Engineer: The target is the ricin B-type lectin domain of hemolysin 4 from Aeromonas salmonicida. Its site spans strands, loops and short helical stretches.

Target sequence: RPVNLQLGGFDNRCLSAGAEHGLSAVTCDETSAAQSFIYDQYGRYVSALDTRRCLDGNNLGQLQSCRLSLGQRWEWKADSDALSNLSAHQLL

Starting minibinder, our first template: RRLRLRPVDLEGRRAYVSSQSPISSEDDNLAFVLVARRNARGERENLAYLYDERTGRLYPLRPRPRRQ

Analyst: Every structure and binding outcome here is a prediction, with no measurement behind it.

Engineer: Is R37H+Y59H+R64T+R66D likely to gain or lose affinity?

Analyst: Neither; predicted affinity holds, and the template stays. Binder Arg66 hydrogen-bonds to target Asn4, Ser36 and nearby backbone, whereas aspartate only grazes target Val3. Binder Thr64 keeps the backbone pairing with target Asn4. The contacts don't explain why losing the arginine's network costs so little.

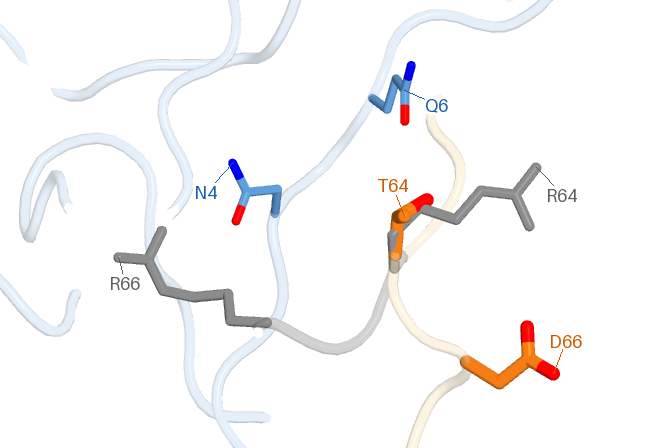
R66D and R64T near target Asn4 and Gln6, with old side chains gray, new ones orange and target residues blue. Here and below, any dashes link polar atoms that lie close in one sampled model; the discussion ignores those that don't recur across predictions.

Engineer: Does the binder attach better after S25A+E26P+D28V+R62Q?

Analyst: Yes, in the prediction, and this mutant becomes the template. Binder Val28 reaches target Phe10, and binder Ala25 settles against target Ala25. Binder Pro26 and Gln62 trade salt bridges for hydrogen bonds with target Arg13 and Asp81, respectively. Added nonpolar contact may outweigh the lost charge pairs, though no substitution is isolated.

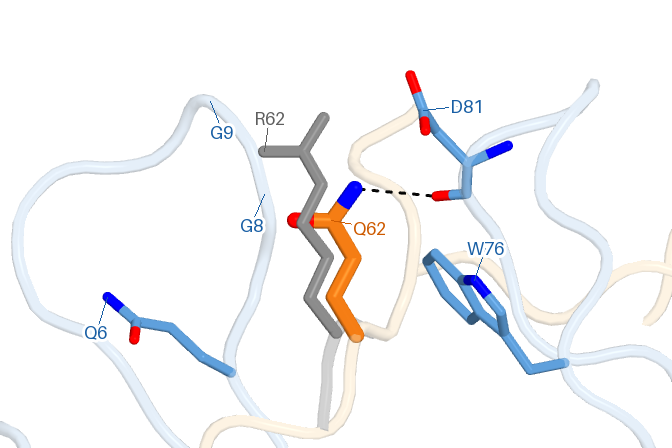
R62Q among target Gln6, Gly8, Gly9, Trp76 and Asp81.

Engineer: How would binding shift with E11P+S24P+Q62R?

Analyst: It is predicted to weaken. Binder Arg62 recovers the salt bridge to target Asp81, and binder Pro24 keeps the backbone bond to target Ala25. However, binder Pro11 loses a faint contact with target Ser80, and binder Pro26 its hydrogen bond to target Arg13. The added prolines may restrict the loops unfavorably.

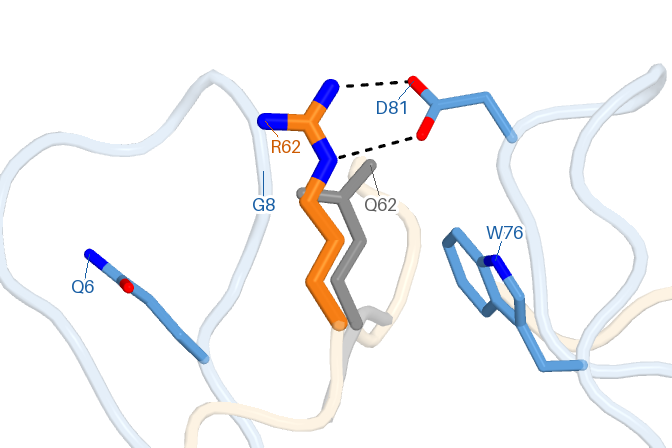
Q62R beside target Gln6, Gly8, Trp76 and Asp81.

Engineer: Up, down or flat for P26Q+L34D+L47Y?

Analyst: Predicted binding is sharply down. Binder Leu34 lies against target Gly57, Leu60, Trp74 and Asn85, and aspartate abandons them all. A charge probably suits this largely nonpolar patch poorly, and the new hydrogen bond from binder Tyr47 to target Ser80 does not rescue the mutant.

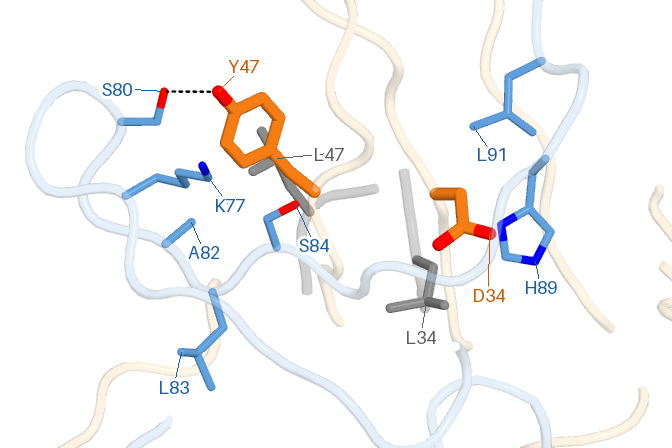
L47Y and L34D with target residues including Lys77, Ser80, Ser84 and Leu91.

Engineer: Does F32Y+P63T gain or lose affinity?

Analyst: It is expected to lose affinity. Binder Tyr32 gives up the phenylalanine's contacts with target Leu15, Leu23 and Leu55. Binder Thr63 keeps target Tyr45 but loses target Val3, Trp76 and Leu83. Both substitutions bring hydroxyls to hydrophobic surroundings, where shedding water may go unrepaid.

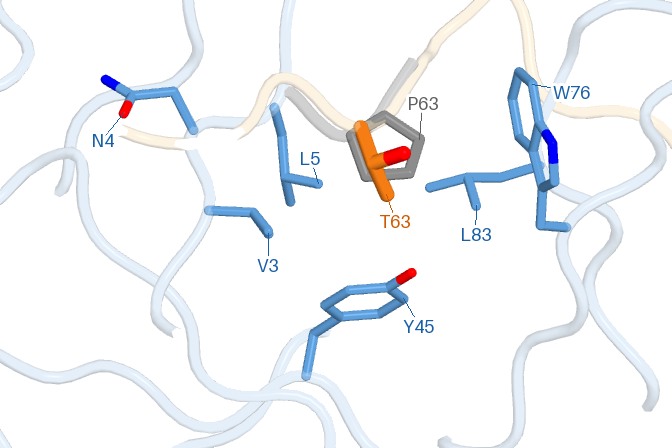
P63T amid target residues including Val3, Tyr45, Trp76 and Leu83.

Engineer: Does S19L+N46L+Y59I attach better?

Analyst: No, it is modelled to attach about as before, so the template stays. Binder Leu19 exchanges a hydrogen bond to target Gly57 for contact with target Asn58 and Leu60. Binder Leu46 retains the backbone pairing with target Asn85, and binder Ile59 still meets target Phe10. The exchanges may roughly cancel.

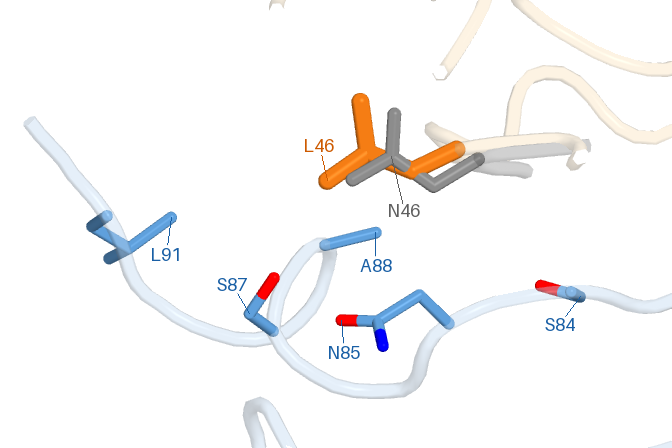
N46L near target Ser84, Asn85, Ser87, Ala88 and Leu91.

Engineer: What shift would S18T+S21A+P26E bring?

Analyst: Computed binding weakens. Binder Thr18 gains hydrogen bonds to target Gly57 and Leu60, and binder Glu26 restores the salt bridge with target Arg13. But binder Ala21, Phe32 and Leu34 lose target Leu60, Leu23 and Trp74, respectively. That lost packing may matter more than the polar gains.

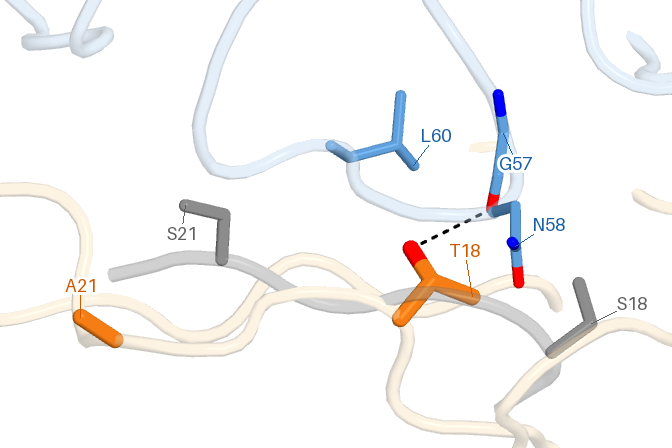
S18T and S21A near target Gly57, Asn58 and Leu60.

Engineer: Is L3M+Y59I up, down or flat?

Analyst: Flat, by prediction, and it is not kept. Binder position 3 has no stable target contact either way. Binder Ile59 touches target Gly8 and Phe10 as tyrosine does, exchanging target Gly9 for Leu7, so an aromatic ring seems unnecessary here.

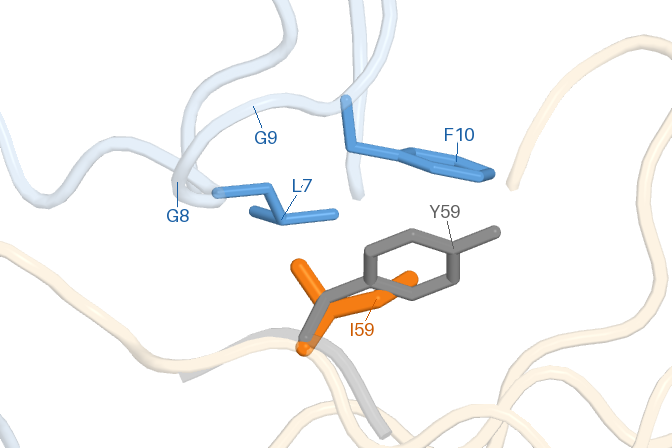
Y59I alongside target Leu7, Gly8, Gly9 and Phe10.

Engineer: Is L3E+E45D+R64K likely to gain or lose affinity?

Analyst: Neither is expected, and the template stands. Binder Asp45 forms a salt bridge with target Lys77 but approaches target Asp79, so repulsion may offset attraction. Binder Lys64 preserves the arginine's backbone pairing with target Asn4 and contact with target Gln6.

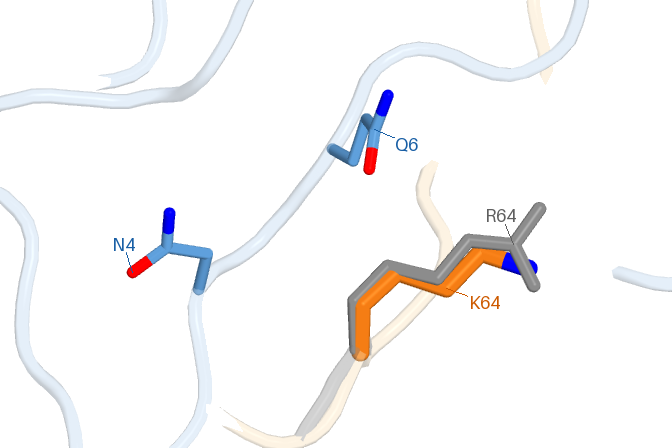
R64K beside target Asn4 and Gln6.

Engineer: Does the binder attach better with R2S+A48V+L61Y+P63W?

Analyst: No, it is predicted to attach far less well, and its pose shifts. Binder Tyr61 loses the backbone pairing with target Leu83, while binder Trp63 leaves the proline's niche among target Val3, Tyr45, Trp76 and Leu83. Binder Val48 adds bulk against target Trp74. The larger side chains probably cannot fit the original arrangement.

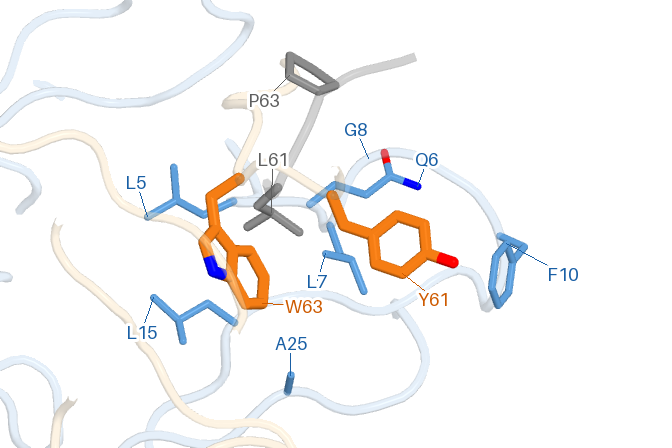
P63W and L61Y with target residues including Leu5, Leu7, Phe10 and Leu15.

Engineer: How would binding respond to Y16R+N46A?

Analyst: It is predicted to strengthen, making this the new template. Binder Ala46 keeps the backbone pairing with target Asn85 while shedding the asparagine's other contacts, and binder position 16 has no lasting target contact before or after. The contacts don't explain the gain.

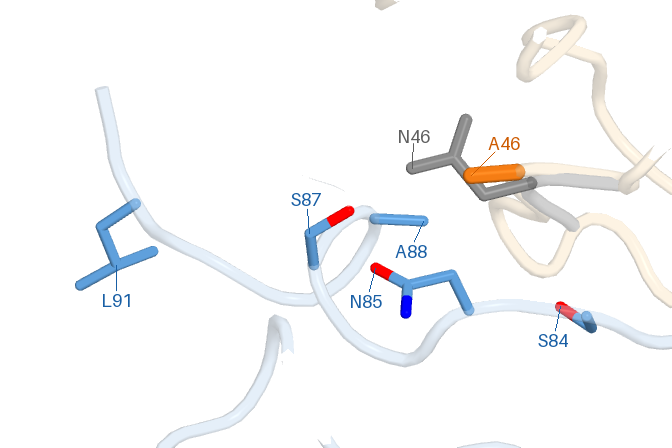
N46A near target Ser84, Asn85, Ser87, Ala88 and Leu91.

Engineer: Up, down or flat for S21I+E45Q?

Analyst: Down, as computed. Binder Ile21 extends its contact from target Leu60 to Gly61, but nearby binder Ser19 loses its hydrogen bond to target Gly57. Binder Gln45 only brushes target Lys77, against which glutamate rests. Either crowding by isoleucine or the lost charge could contribute.

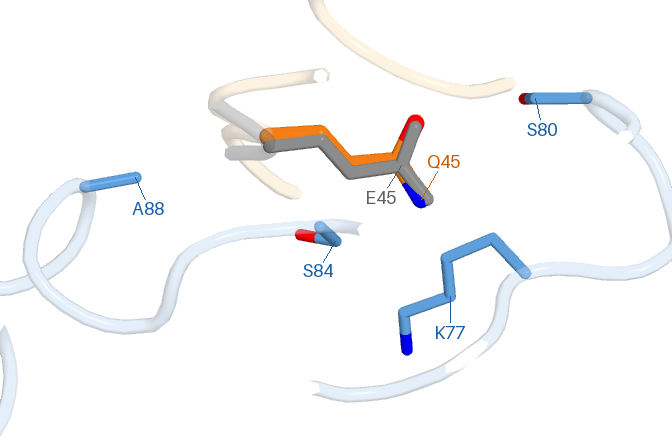
E45Q near target Lys77, Ser80, Ser84 and Ala88.

Engineer: Would S21A+E45V gain or lose affinity?

Analyst: Predicted affinity holds, with no change of template. Binder Ala21 maintains contact with target Leu60. Binder Val45 scarcely reaches target Lys77, but binder Glu43 forms a salt bridge with that lysine, perhaps compensating. This hints that isoleucine is the previous mutant's problem, without isolating it.

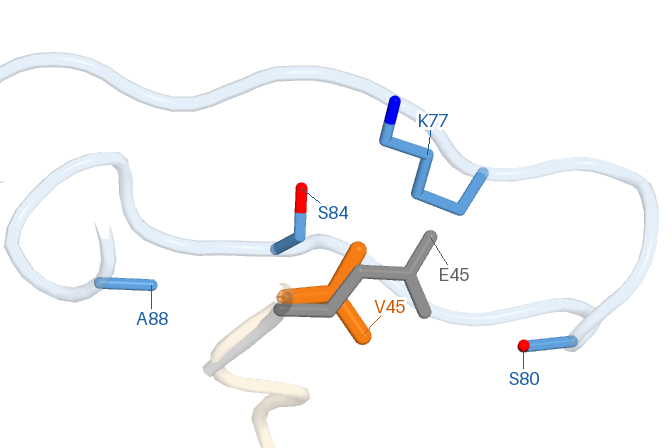
E45V near target Lys77, Ser80, Ser84 and Ala88.

Engineer: Does P26A+E45K+L47A+R67K attach better?

Analyst: No, modelled attachment is much weaker. Binder Ala47 loses the leucine's packing against target Ser80 and Ser84, and binder positions 26 and 67 lose backbone hydrogen bonds to target Arg13 and Glu30. A new salt bridge from binder Lys45 to target Glu75 apparently cannot cover these scattered losses.

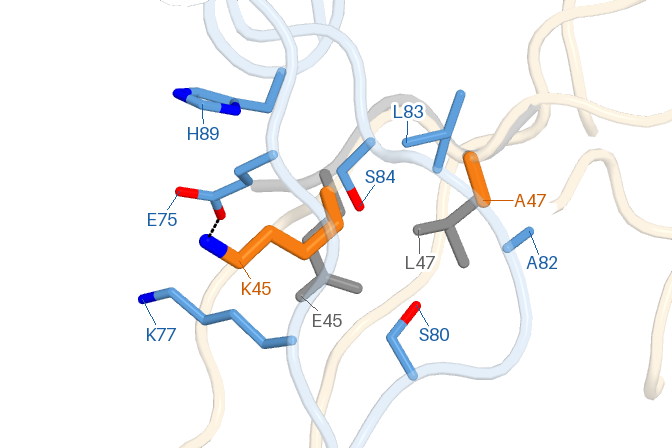
E45K and L47A with target residues including Glu75, Lys77, Ser80 and Ser84.

Engineer: How would binding shift with A25I+V33K+R37P?

Analyst: It is expected to weaken greatly. Binder Ile25 leaves target Ala25, and binder Ser24 loses its backbone bond to that residue. Binder Pro37 drops the arginine's hydrogen bond to target Ser80 and, lacking an amide hydrogen, may disturb its own strand. Binder Lys33 finds no stable partner on the target.

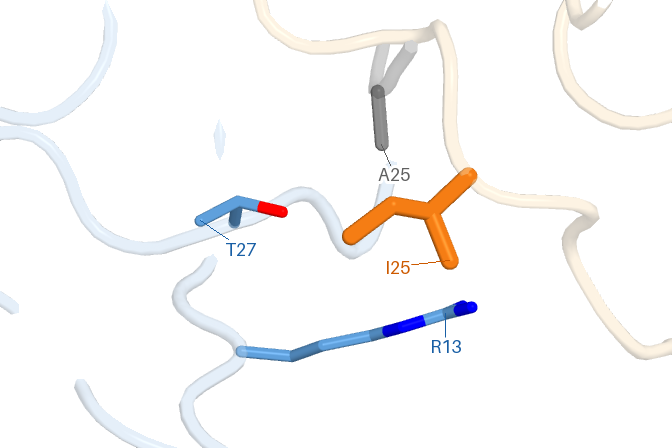
A25I near target Arg13 and Thr27.

Engineer: Is S21A+N29R+L50F up, down or flat?

Analyst: Predicted binding is up, and this becomes the template. Binder Phe50 keeps the leucine's contact with target Leu7 and also reaches target Leu15. Binder Ala21 stays against target Leu60, while binder Arg29 has no persistent target contact. Fuller hydrophobic packing is a plausible cause, though the substitutions come together.

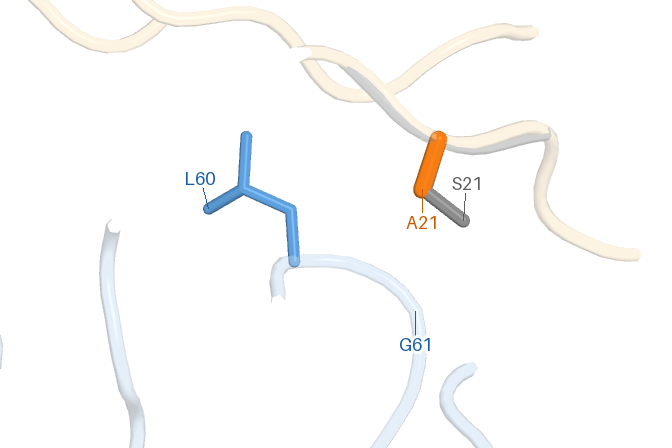
S21A beside target Leu60 and Gly61.

Engineer: Is A48V+R67M likely to gain or lose affinity?

Analyst: A large loss is predicted. Binder Val48 meets target Trp74 while binder Leu34 loses it, suggesting that the branched side chain crowds the interface. Binder Met67 still touches target Glu30 but lacks the backbone hydrogen bond, so valine cannot take all the blame.

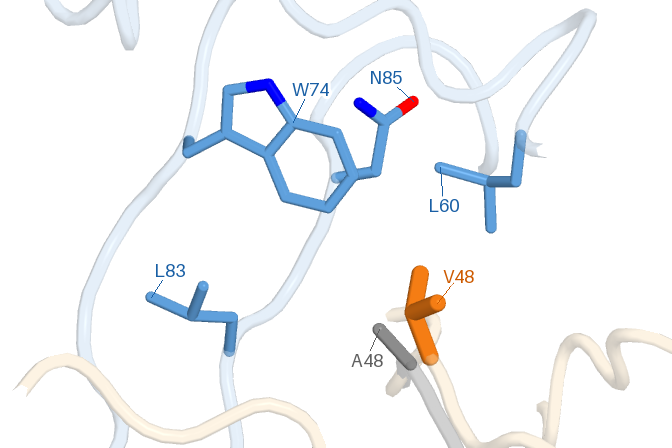
A48V among target Leu60, Trp74, Leu83 and Asn85.

Engineer: Does S24Q+L61M+R66H+R67H attach better?

Analyst: No, about as before in the prediction, so the template stays. Binder Gln24 and Met61 preserve their backbone pairings, and the flexible methionine also reaches target Leu55 and Trp74. Binder His66 retains only part of the arginine's network, while binder His67 adds a hydrogen bond to target Glu30. Gains and losses may balance.

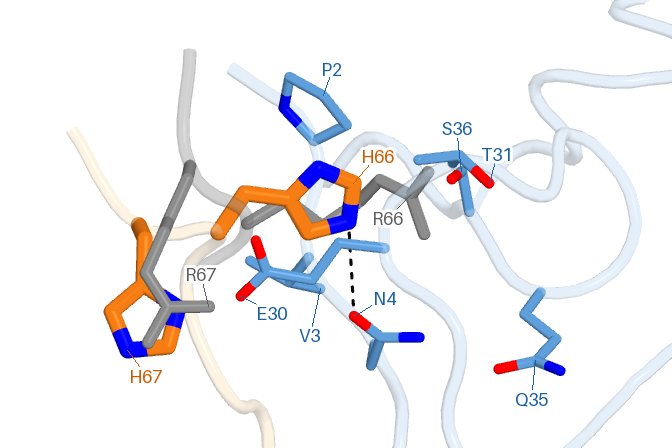
R66H and R67H with target residues including Pro2, Val3, Asn4 and Glu30.

Engineer: What would V33K+A48S+R64K+R66F do to binding?

Analyst: It is predicted to weaken greatly. Binder Ser48 adds a hydrogen bond to the backbone of target Leu83, while binder Phe66 loses the arginine's hydrogen bonds and binder Lys33 loses a glancing contact with target Leu60. Other mutants tolerate changes at binder positions 64 and 66, so suspicion falls on A48S and V33K.

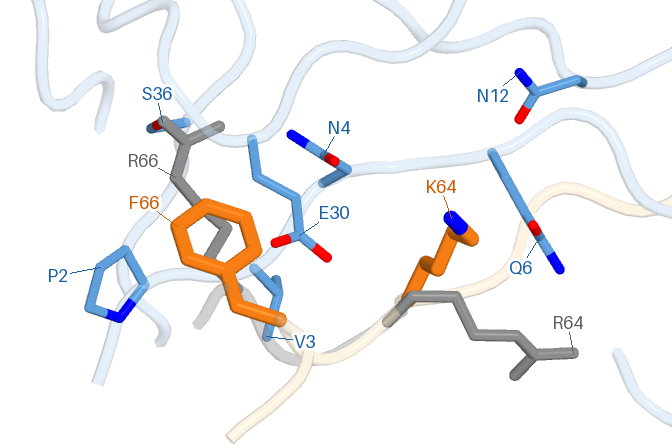
R66F and R64K with target residues including Pro2, Asn4, Gln6 and Glu30.

Engineer: Which design is best overall?

Analyst: The template carrying Y16R+S21A+S25A+E26P+D28V+N29R+N46A+L50F+R62Q. It is predicted to bind far better than the start, with a confidently modelled interface.

Its sequence: RRLRLRPVDLEGRRARVSSQAPISAPDVRLAFVLVARRNARGEREALAYFYDERTGRLYPLQPRPRRQ

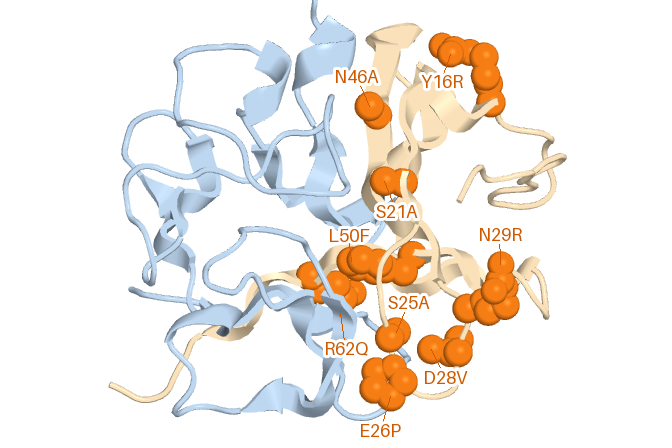
The final complex, with the target pale blue, the binder pale orange and side chains that differ from the start as orange spheres.

Engineer: What does this target want from a binder?

Analyst: The predictions favor strand pairing supported by closely fitted nonpolar side chains. Binder positions 60, 62 and 64 pair with the backbone of target Gly8, Gln6 and Asn4, while binder positions 46, 48 and 61 pair with target Asn85 and Leu83.

Around these, they favor binder Phe32, Leu34 and Phe50 against the target's leucines and Trp74. The binder also does best with leucine at 47, leucine or methionine at 61, proline at 26 and 63, small residues at 21, 25 and 48, and valine at 28 against target Phe10. Binder positions 45, 46, 59, 64 and 66 accept more variety.

They disfavor charge at binder positions 33 and 34, hydroxyls at 32, 48 and 63, branching at 48, large aromatics at 61 and 63, proline at 37, and salt bridges gained at the expense of packing. Every mutant combines substitutions, so each of these preferences remains an inference.